The target is the regulatory protein RecX from Eubacteriales.

Target sequence: MVITSVEESKNSKDILLVYIDGSYSFSISREDYISLNLYEEKELTEEDVEYIKNTVNVRAAKYAAVKYLSLKQRSSGEVYGKLKREGYDGDVIEKAIEELQDMGYINDRVYARKFVNDRIKLKPKSVRMLKMELQNKGIEDEIIDEVLREVDQDDEEIALRLISKKFGRYDLRDEKVQKKAYTFLCGRGFSYNLASKVINRIIKEK

Starting minibinder sequence: GKPRNILGLEVEFFRDDDDDLAIRLRRGDRVAVVSSADNEAYYSLMFFLFRAEERQEDARDAEPLARLAGLEQ

Folding the sequences together gives this model.
């Protein structure tokens, strides 16, 4: 096999796209390209290419990921998106993430627990919306469901507290106030039926 | 995570009682714990341990690296 051309990644000058026998083969850091004495017309074995992909590139991706993690806690989905934008190959990123999870540097379960607990304290939302937000972070549904079961959030109780705090000074029998209260609860991910139940309960108790 | 050796220390990544990420370092009877509740201390230590562990792994790749780099002729 022969390296036939090399291109810079669009989003990072430090990532090179390497073509072998006219076809895309792998992305590699500029530093590693130089250090491994790679150049156009160099002959590589299948063993060489597999070593570059599975060892060299995975190590480079792990380093980039941990650098990103050194700024704050990140989910595996956030790490994947960051490295993908920089030009790393998807399979290299997946292997890097798997190894970092095994080593303890990435922990989506801990991420999800902290995410949910922070939301409950600071900006309560329905269980449905919390799940959607965690899915957007790339957390597996099995982990999300486990974390949400552990919290055992009572959506009705949360909605009651939110309305009492936000609308306690207003008369919920007023149609304009009622519309705002519905909009507010729906914006926090509570269903129309639950929002209606909560609002009617407050009106009835007065 | 499972404990592993980095620079002669037993290192364990775990979840502490407050659901924060934490690192336990052990050498014999001495134990130190750094929680991600102290964000700067935790992530600085994490990155240091990663770099140290990376060096340990690099030593295992000498033969393939030397061949690709042209050092084994």
């Amino acid at each position: 096999m022969v390296i036939t051309s090399v291109e810079e990644s669009k989003n990072s000058k430090d990532i090179l796209l390497v073509y072998i026998d006219g076809s895309y083969s792998f992305s590699i850091s500029r530093e590693d390209y130089i250090s491994l004495n790679l150049y156009e017309e160099k002959e590589l074995t299948e063993e060489d290419v597999e070593y570059i992909k599975n060892t060299v590139n995975v190590r480079a991706a792990k380093y980039a990921a941990v650098k990103y993690l050194s700024l704050k806690q990140r989910s595996s989905g956030e790490v994947y998106g960051k490295l993908k934008r920089e030009g790393y190959d998807g399979d290299v990123i997946e292997k890097a993430i798997e190894e970092l999870q095994d080593m303890g540097y990435i922990n989506d379960r801990v991420y999800a627990r902290k995410f949910v607990n922070d939301r409950i304290k600071l900006k309560p939302k329905s269980v449905r919306m919390l799940k959607m937000e965690l899915q957007n972070k790339g957390i597996e549904d099995e982990i999300i469901d486990e974390v949400l079961r552990e919290v055992d959030q009572d959506d009705e109780e949360i909605a009651l507290r939110l309305i009492s705090k936000k609308f306690g000074r207003y008369d919920l029998r007023d149609e304009k106030v009622q519309k705002k209260a519905y909009t507010f609860l729906c914006g926090r991910g509570f269903s129309y039926n639950l929002a209606s139940k909560v609002i009617n309960r407050i009106i009835k108790e007065k | 995570g499972k404990p592993r050796n980095i620079l002669g220390l037993e290192v364990e990544f775990f979840r502490d009682d407050d659901d924060d990420l934490a690192i336990r370092l052990r050498r014999g009877d001495r134990v130190a714990v750094v929680s991600s509740a102290d964000n700067e201390a935790y992530y600085s230590l994490m990155f240091f341990l990663f770099r140290a562990e990376e060096r340990q792994e690099d030593a295992r790749d000498a033969e393939p690296l030397a061949r690709l780099a042209g050092l084994e002729q």

All structures and outcomes here are computed predictions, with no binding experiment behind them.

## Variant 1: position 57

Changing E to D at position 57 of the binder leaves the ranking about level. E57, on the binder's helix, only grazes the target's K62, and the shorter D57 makes no lasting contact. There seems to be little to lose here, and the starting design remains the running best.

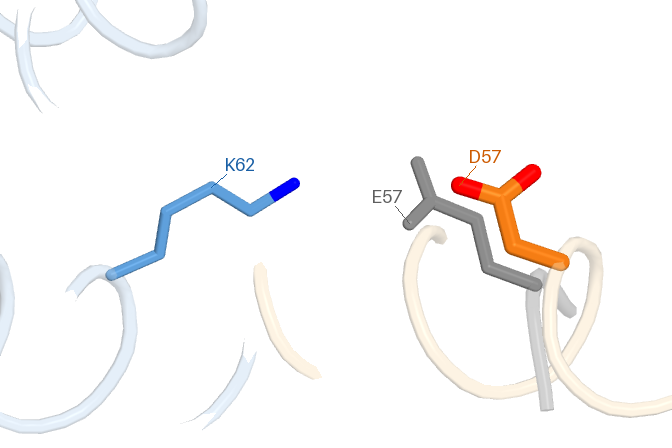
E to D at position 57 near the target's K62, with the old side chain gray, the new one orange and the target residue blue. Each close-up shows one of several predicted models, with close polar atoms joined by dashes; the text follows the consensus of the predictions, so the two can differ.

## Variant 2: positions 50 and 67

With F to V at position 50 and R to E at position 67, predicted affinity falls sharply. In the running best, F50 lies against the target's K62, Y63, V66 and Y105, while R67 forms a salt bridge with the target's D48. The variant cannot be placed reliably. Losing the ring or reversing the charge could each be responsible, and neither substitution is kept.

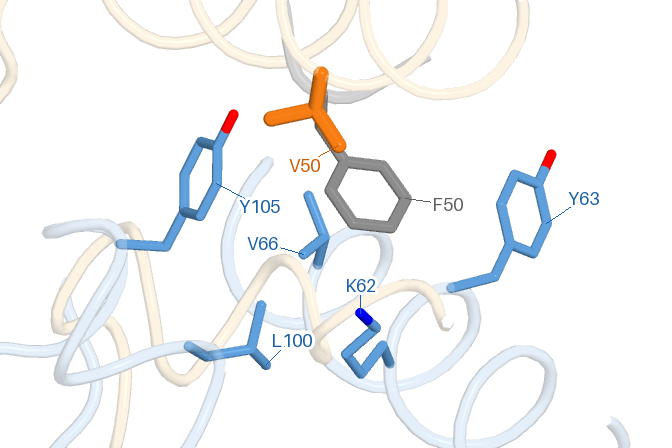
F to V at position 50, overlaid on the earlier pose, with the target's K62, Y63, V66 and Y105.

## Variant 3: positions 50 and 64

Combining F to P at position 50 with P to Y at position 64 is computed to be strongly unfavorable. The binder's P64 originally rests on the target's Y51, but no trustworthy pose emerges to show the new contacts. Proline at 50 removes the aromatic ring and may distort the helix, although its effect is not isolated.

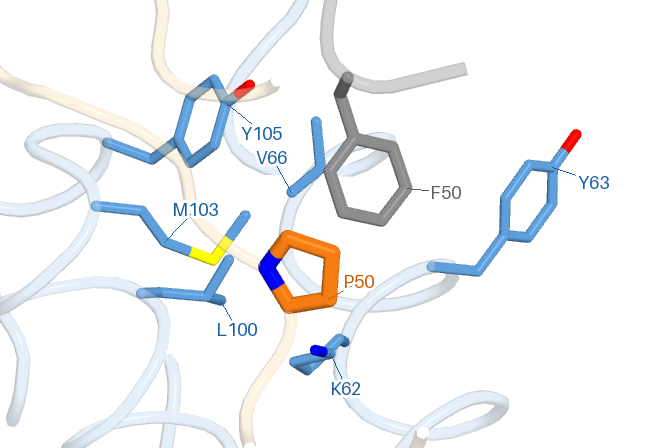
F to P at position 50, overlaid on the earlier pose, with the target's Y63, V66 and Y105.

## Variant 4: positions 4 and 53

The variant with R to T at position 4 and E to F at position 53 ranks far lower. R4, on the binder's first strand, normally hydrogen-bonds to the backbone of the target's M103. The helix residue E53 touches that methionine and hydrogen-bonds to the target's Y105. Threonine is short and phenylalanine lacks a polar side chain, so these bonds may be lost, but the variant's placement is uncertain.

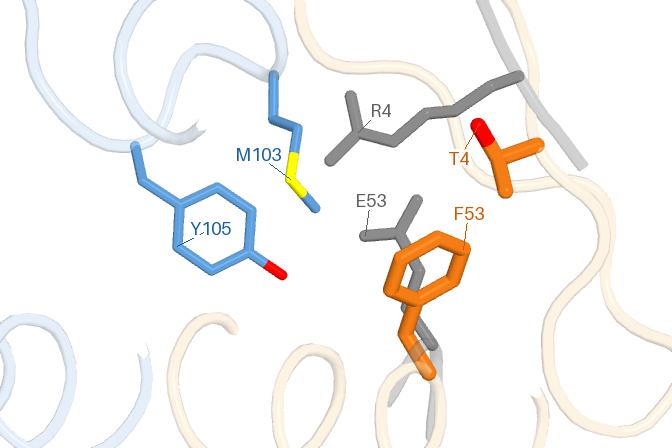
R to T at position 4 and E to F at position 53, beside the target's M103 and Y105.

## Variant 5: position 54

With E to M at position 54, the modelled interface improves. E54 leans on the target's R59, whereas M54 reaches its K62, Y63 and M103. A flexible nonpolar side chain probably suits this greasy patch better than a carboxylate does.

Elsewhere, the binder's L68 and A69 gain contacts with the target's I52 and L36, respectively. The binder's F47 leaves the target's Y63, and D61 loses its salt bridge to the target's R59. This variant becomes the running best.

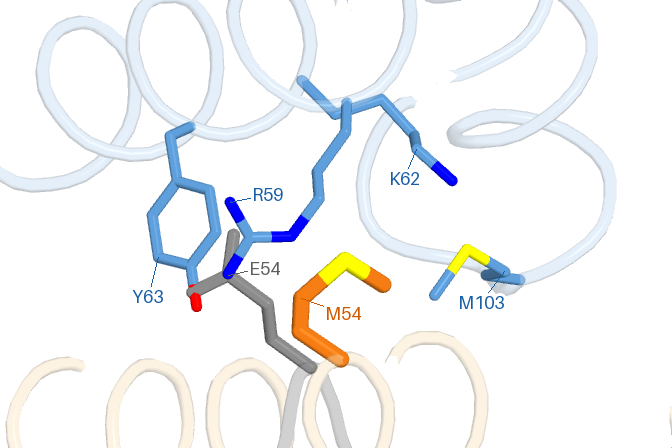
E to M at position 54, among the target's R59, K62, Y63 and M103.

## Variant 6: positions 51 and 53

After R to Y at position 51 and E to D at position 53, the binder is predicted to bind much more weakly. Its new tyrosine settles against the target's Y63, which the arginine only brushed, and D53 retains the links to the target's M103 and Y105. The binder's M46 loses the target's S70, but these modest shifts do not explain so large a drop.

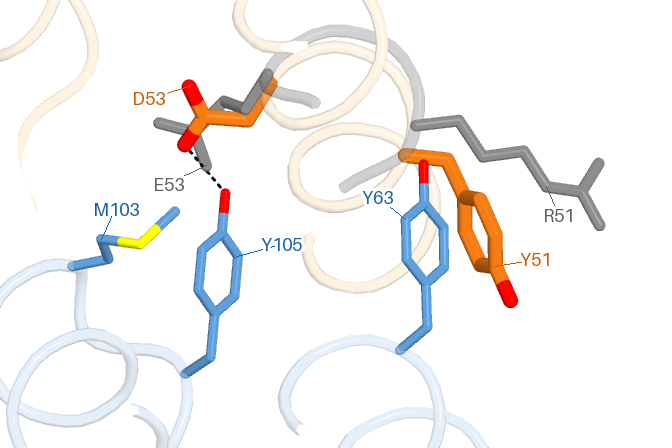
R to Y at position 51 and E to D at position 53, with the target's Y63, M103 and Y105.

## Variant 7: positions 50 and 54

Pairing F to Y at position 50 with M to F at position 54 makes predicted affinity fall steeply. F50 and M54 sit a helical turn apart and share the target's K62 and Y63. Enlarging both may crowd this surface, though there is no dependable pose to confirm it.

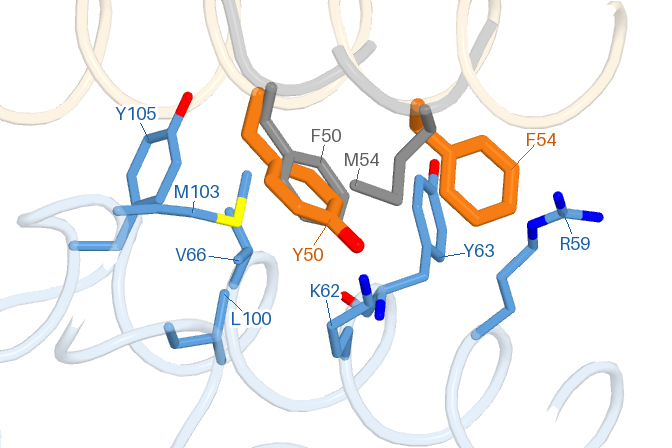
F to Y at position 50 and M to F at position 54, with the target's K62, Y63, M103 and Y105.

## Variant 8: positions 50 and 68

F to M at position 50 together with L to I at position 68 ranks lower. I68 preserves the leucine's contacts with the target's L36, D48, Y51 and I52. M50 keeps the target's V66 and Y105 and adds L69, but gives up K62 and Y63. That makes position 50 the likelier cause, although contacts from the binder's strands also rearrange.

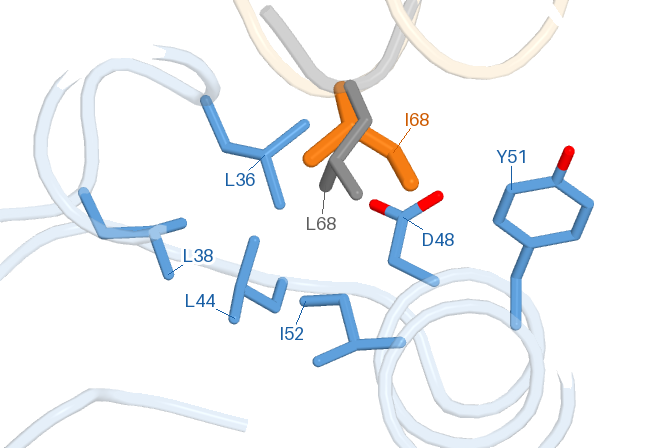
L to I at position 68, against the target's L36, D48, Y51 and I52.

## Variant 9: positions 19 and 50

The combination of D to A at position 19 and F to V at position 50 is computed to be unfavorable. D19 touches the target's K114 and hydrogen-bonds to its N117, while A19 instead bonds through its backbone to the target's R113. V50 holds the target's V66 and Y105 but no longer reaches K62 or Y63. The salt bridge from the binder's D20 to K114 also disappears, so both sites may contribute.

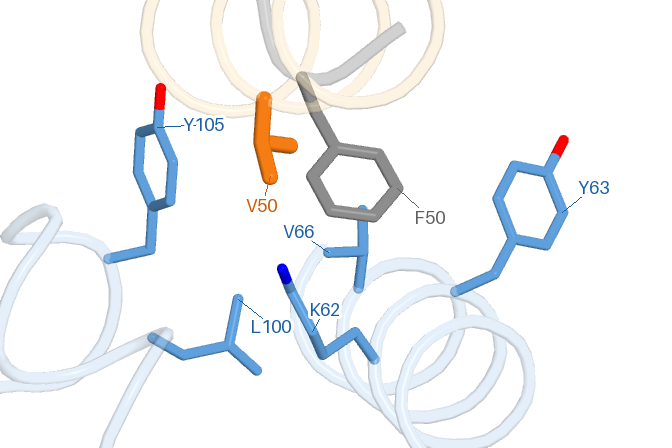
F to V at position 50, facing the target's K62, Y63, V66 and Y105.

## Variant 10: positions 15 and 58

With R to E at position 15 and D to E at position 58, predicted affinity rises. R15, on the binder's second strand, places a positive charge close to the target's R113. E15 turns that repulsion into a salt bridge and adds a hydrogen bond to the target's N107.

E58 still touches the target's R59 but lacks the salt bridge of D58, while the binder's E57 and D61 now pair with that arginine. The charge reversal is a plausible explanation, but is not tested alone. Both substitutions join M54 in the running best.

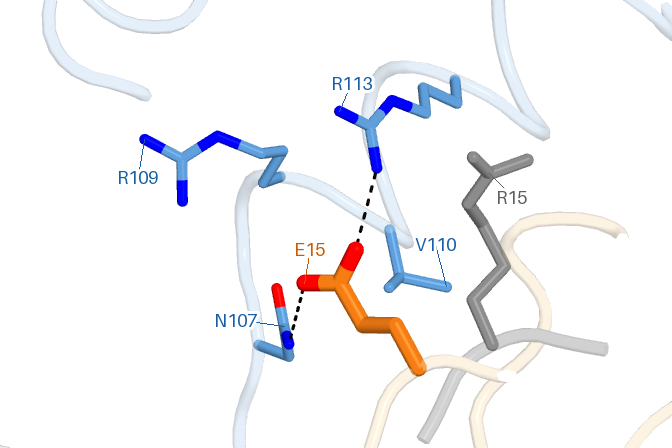
R to E at position 15, near the target's N107, R109, V110 and R113.

## Variant 11: positions 50 and 58

On changing F to Y at position 50 and E to Q at position 58, the modelled interface deteriorates markedly. Y50 keeps the ring's neighbors, adds the target's M103 and hydrogen-bonds to the backbone of its Y63. Q58 stays against the target's R59. The contacts alone do not account for the result, though burying a hydroxyl or removing a charge near R59 might be costly.

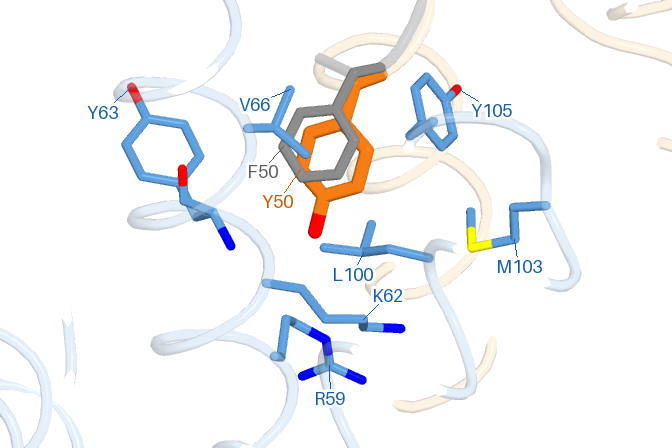
F to Y at position 50, among the target's Y63, V66, L100, M103 and Y105.

## Variant 12: position 43

Substituting Y to F at position 43 leaves predicted affinity essentially unchanged. Y43 contacts the target's L69 and Q73, and F43 contacts its S70, K72 and Q73. Either ring appears adequate, suggesting that the hydroxyl adds little. The running best keeps Y43.

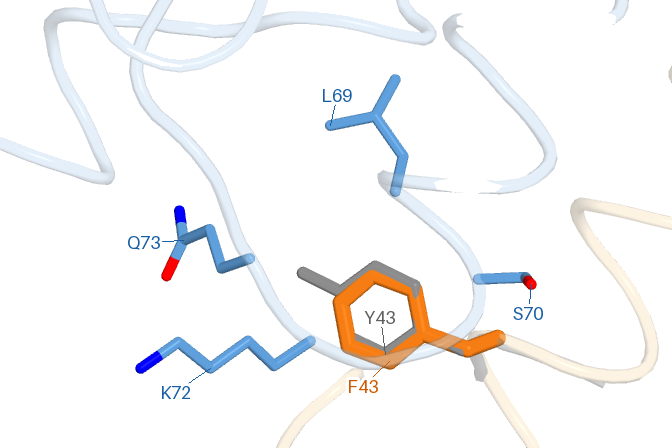
Y to F at position 43, beside the target's L69, S70, K72 and Q73.

## Variant 13: positions 4 and 61

A binder carrying R to K at position 4 and D to P at position 61 is predicted to bind more weakly. K4 maintains the hydrogen bond to the backbone of the target's M103 but loses the arginine's packing there. P61 gives up the salt bridge with the target's R59 and may also strain the helix. Either loss could matter.

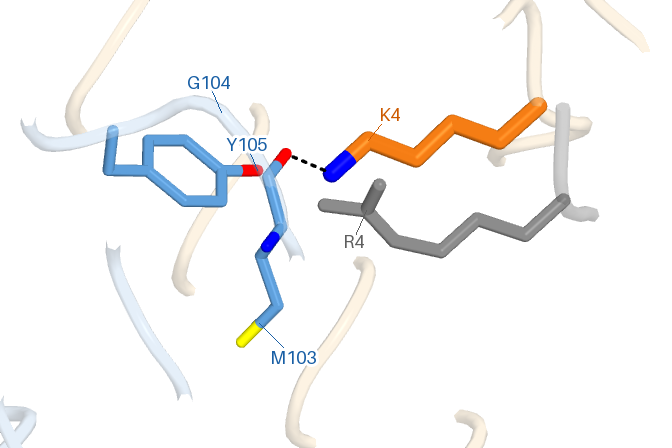
R to K at position 4, next to the target's M103, G104 and Y105.

## Variant 14: positions 12 and 50

E to Q at position 12 plus F to H at position 50 ranks much lower. Neither residue at 12 engages the target consistently. H50 still meets the target's K62, Y63, V66 and Y105, but misses L100, which F50 reaches in the running best. A smaller, more polar ring probably fits this hydrophobic site poorly.

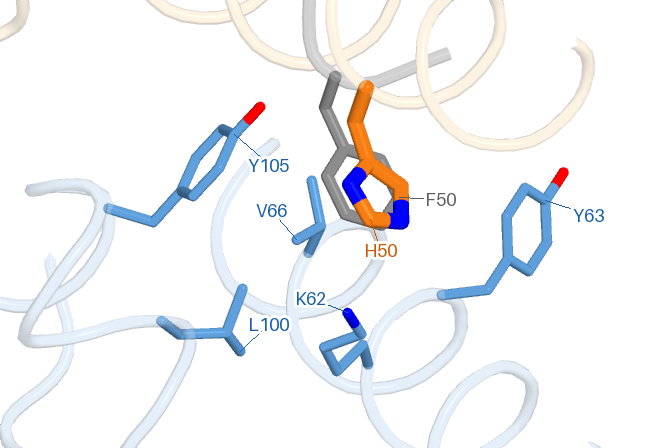
F to H at position 50, with the target's K62, Y63, V66, L100 and Y105.

## Variant 15: positions 13 and 50

Together, F to S at position 13 and F to W at position 50 are computed to be highly unfavorable. S13 gains a hydrogen bond to the backbone of the target's M103 but loses the phenylalanine's contact with its Y105. W50 misses the target's L100, and the binder's E53 separates from M103 and Y105. Tryptophan may be too bulky to seat well, although the lost ring at 13 could share the blame.

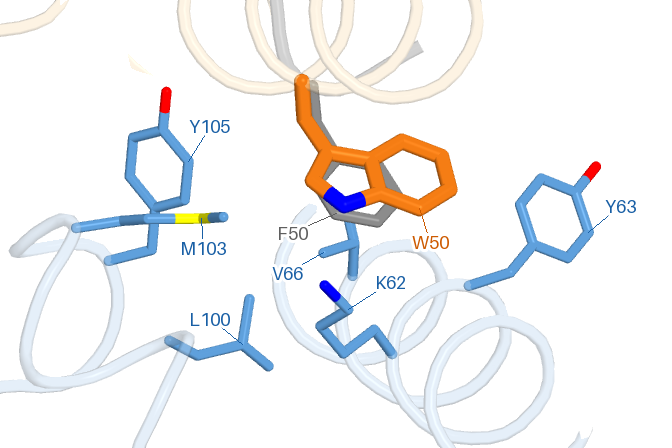
F to W at position 50, with the target's Y63, V66, L100, M103 and Y105.

## Variant 16: position 50

With F to M at position 50 alone, predicted affinity falls a long way. M50 touches the target's V66, L69 and Y105, abandoning K62, Y63 and L100. The binder's E15 also loses the target's N107 and V110. This variant isolates position 50 and suggests that hydrophobicity is not enough: the flat shape of the phenyl ring seems to matter too.

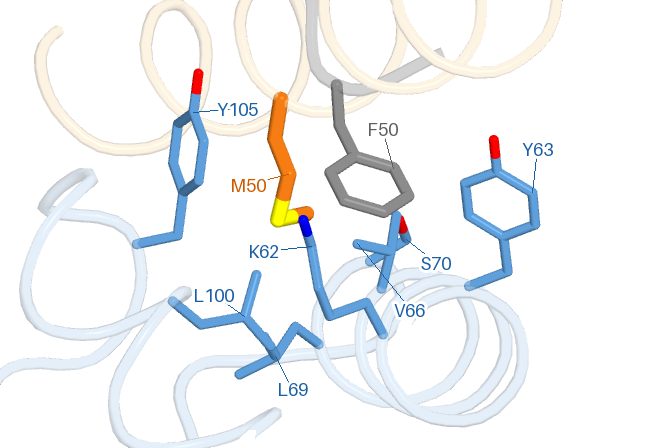
F to M at position 50, with the target's K62, Y63, V66, L69, L100 and Y105.

## Variant 17: positions 47 and 64

With F to R at position 47 and P to R at position 64, the binder is predicted to bind more tightly. F47 rests on the target's V66, whereas R47 merely skims its S70, and the binder's M46 takes up the V66 contact. R64 keeps the proline's contact with the target's Y51, adding a salt bridge to its D48 and a hydrogen bond to the backbone of its E47.

These polar links may drive the gain, but the substitutions are not separated. Both enter the running best.

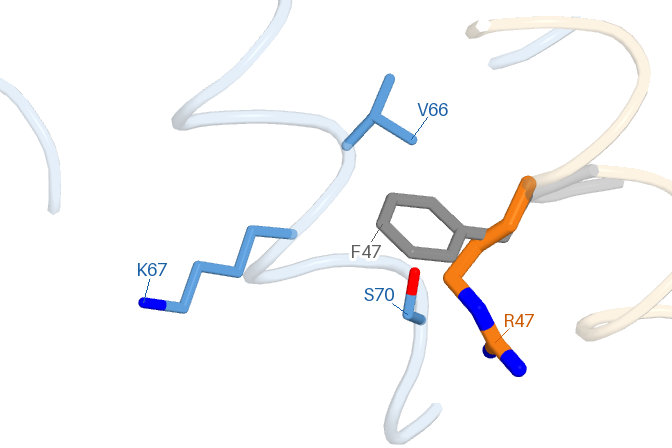
F to R at position 47, near the target's V66, K67 and S70.

## Variant 18: positions 47 and 64

R to S at position 47 with R to Y at position 64 ranks about the same. S47, like the arginine, hardly meets the target's S70. Y64 lies against the target's Y51 and replaces the salt bridge to its D48 with a hydrogen bond, apparently a fair exchange. The running best keeps both arginines.

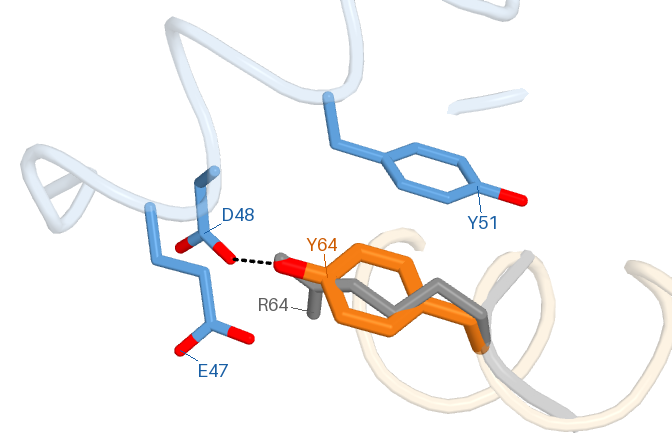
R to Y at position 64, beside the target's E47, D48 and Y51.

## The overall best and what the target wants

Variant 17 is the overall best, ranking far higher than the start with a confidently modelled interface. It carries R to E at position 15, F to R at position 47, E to M at position 54, D to E at position 58 and P to R at position 64.

Final sequence: GKPRNILGLEVEFFEDDDDDLAIRLRRGDRVAVVSSADNEAYYSLMRFLFRAEMRQEEARDAERLARLAGLEQ

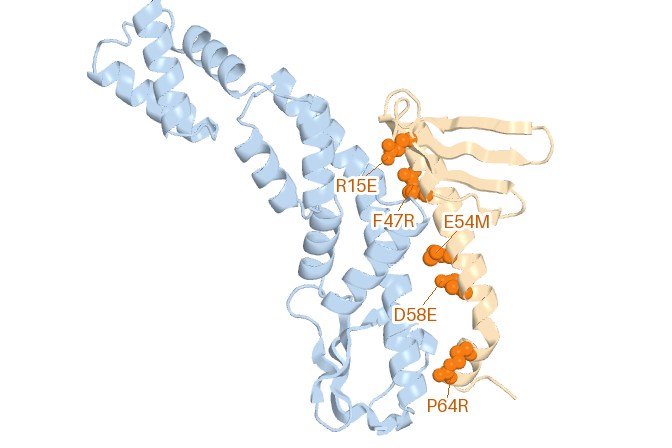
The final complex, with the target pale blue, the binder pale orange and side chains that differ from the start as orange spheres.

The predictions favor a nonpolar center on the binder's helix. Phenylalanine at 50 fits among the target's K62, Y63, V66, L100 and Y105, with methionine at 54 alongside. The binder's M46, F13 and either Y or F at 43 extend the packing, while its L68 covers the target's L36, Y51 and I52.

Around this center, the predictions favor complementary polar groups. Binder acids at 15 and 20 face the target's R113 and K114, and those at 57, 58 and 61 surround its R59. The binder's R4 and E53 hydrogen-bond to the target's M103 and Y105. Position 64 suits a side chain that can both lie on the target's Y51 and bond to its D48, whereas 47 appears not to need a ring.

The clearest thing to avoid is replacing F50: every variant that does so ranks lower, although only methionine is tested alone. Evidence from paired substitutions also argues, less firmly, against a positive charge at 15, proline at 61 and disturbing R4 or E53.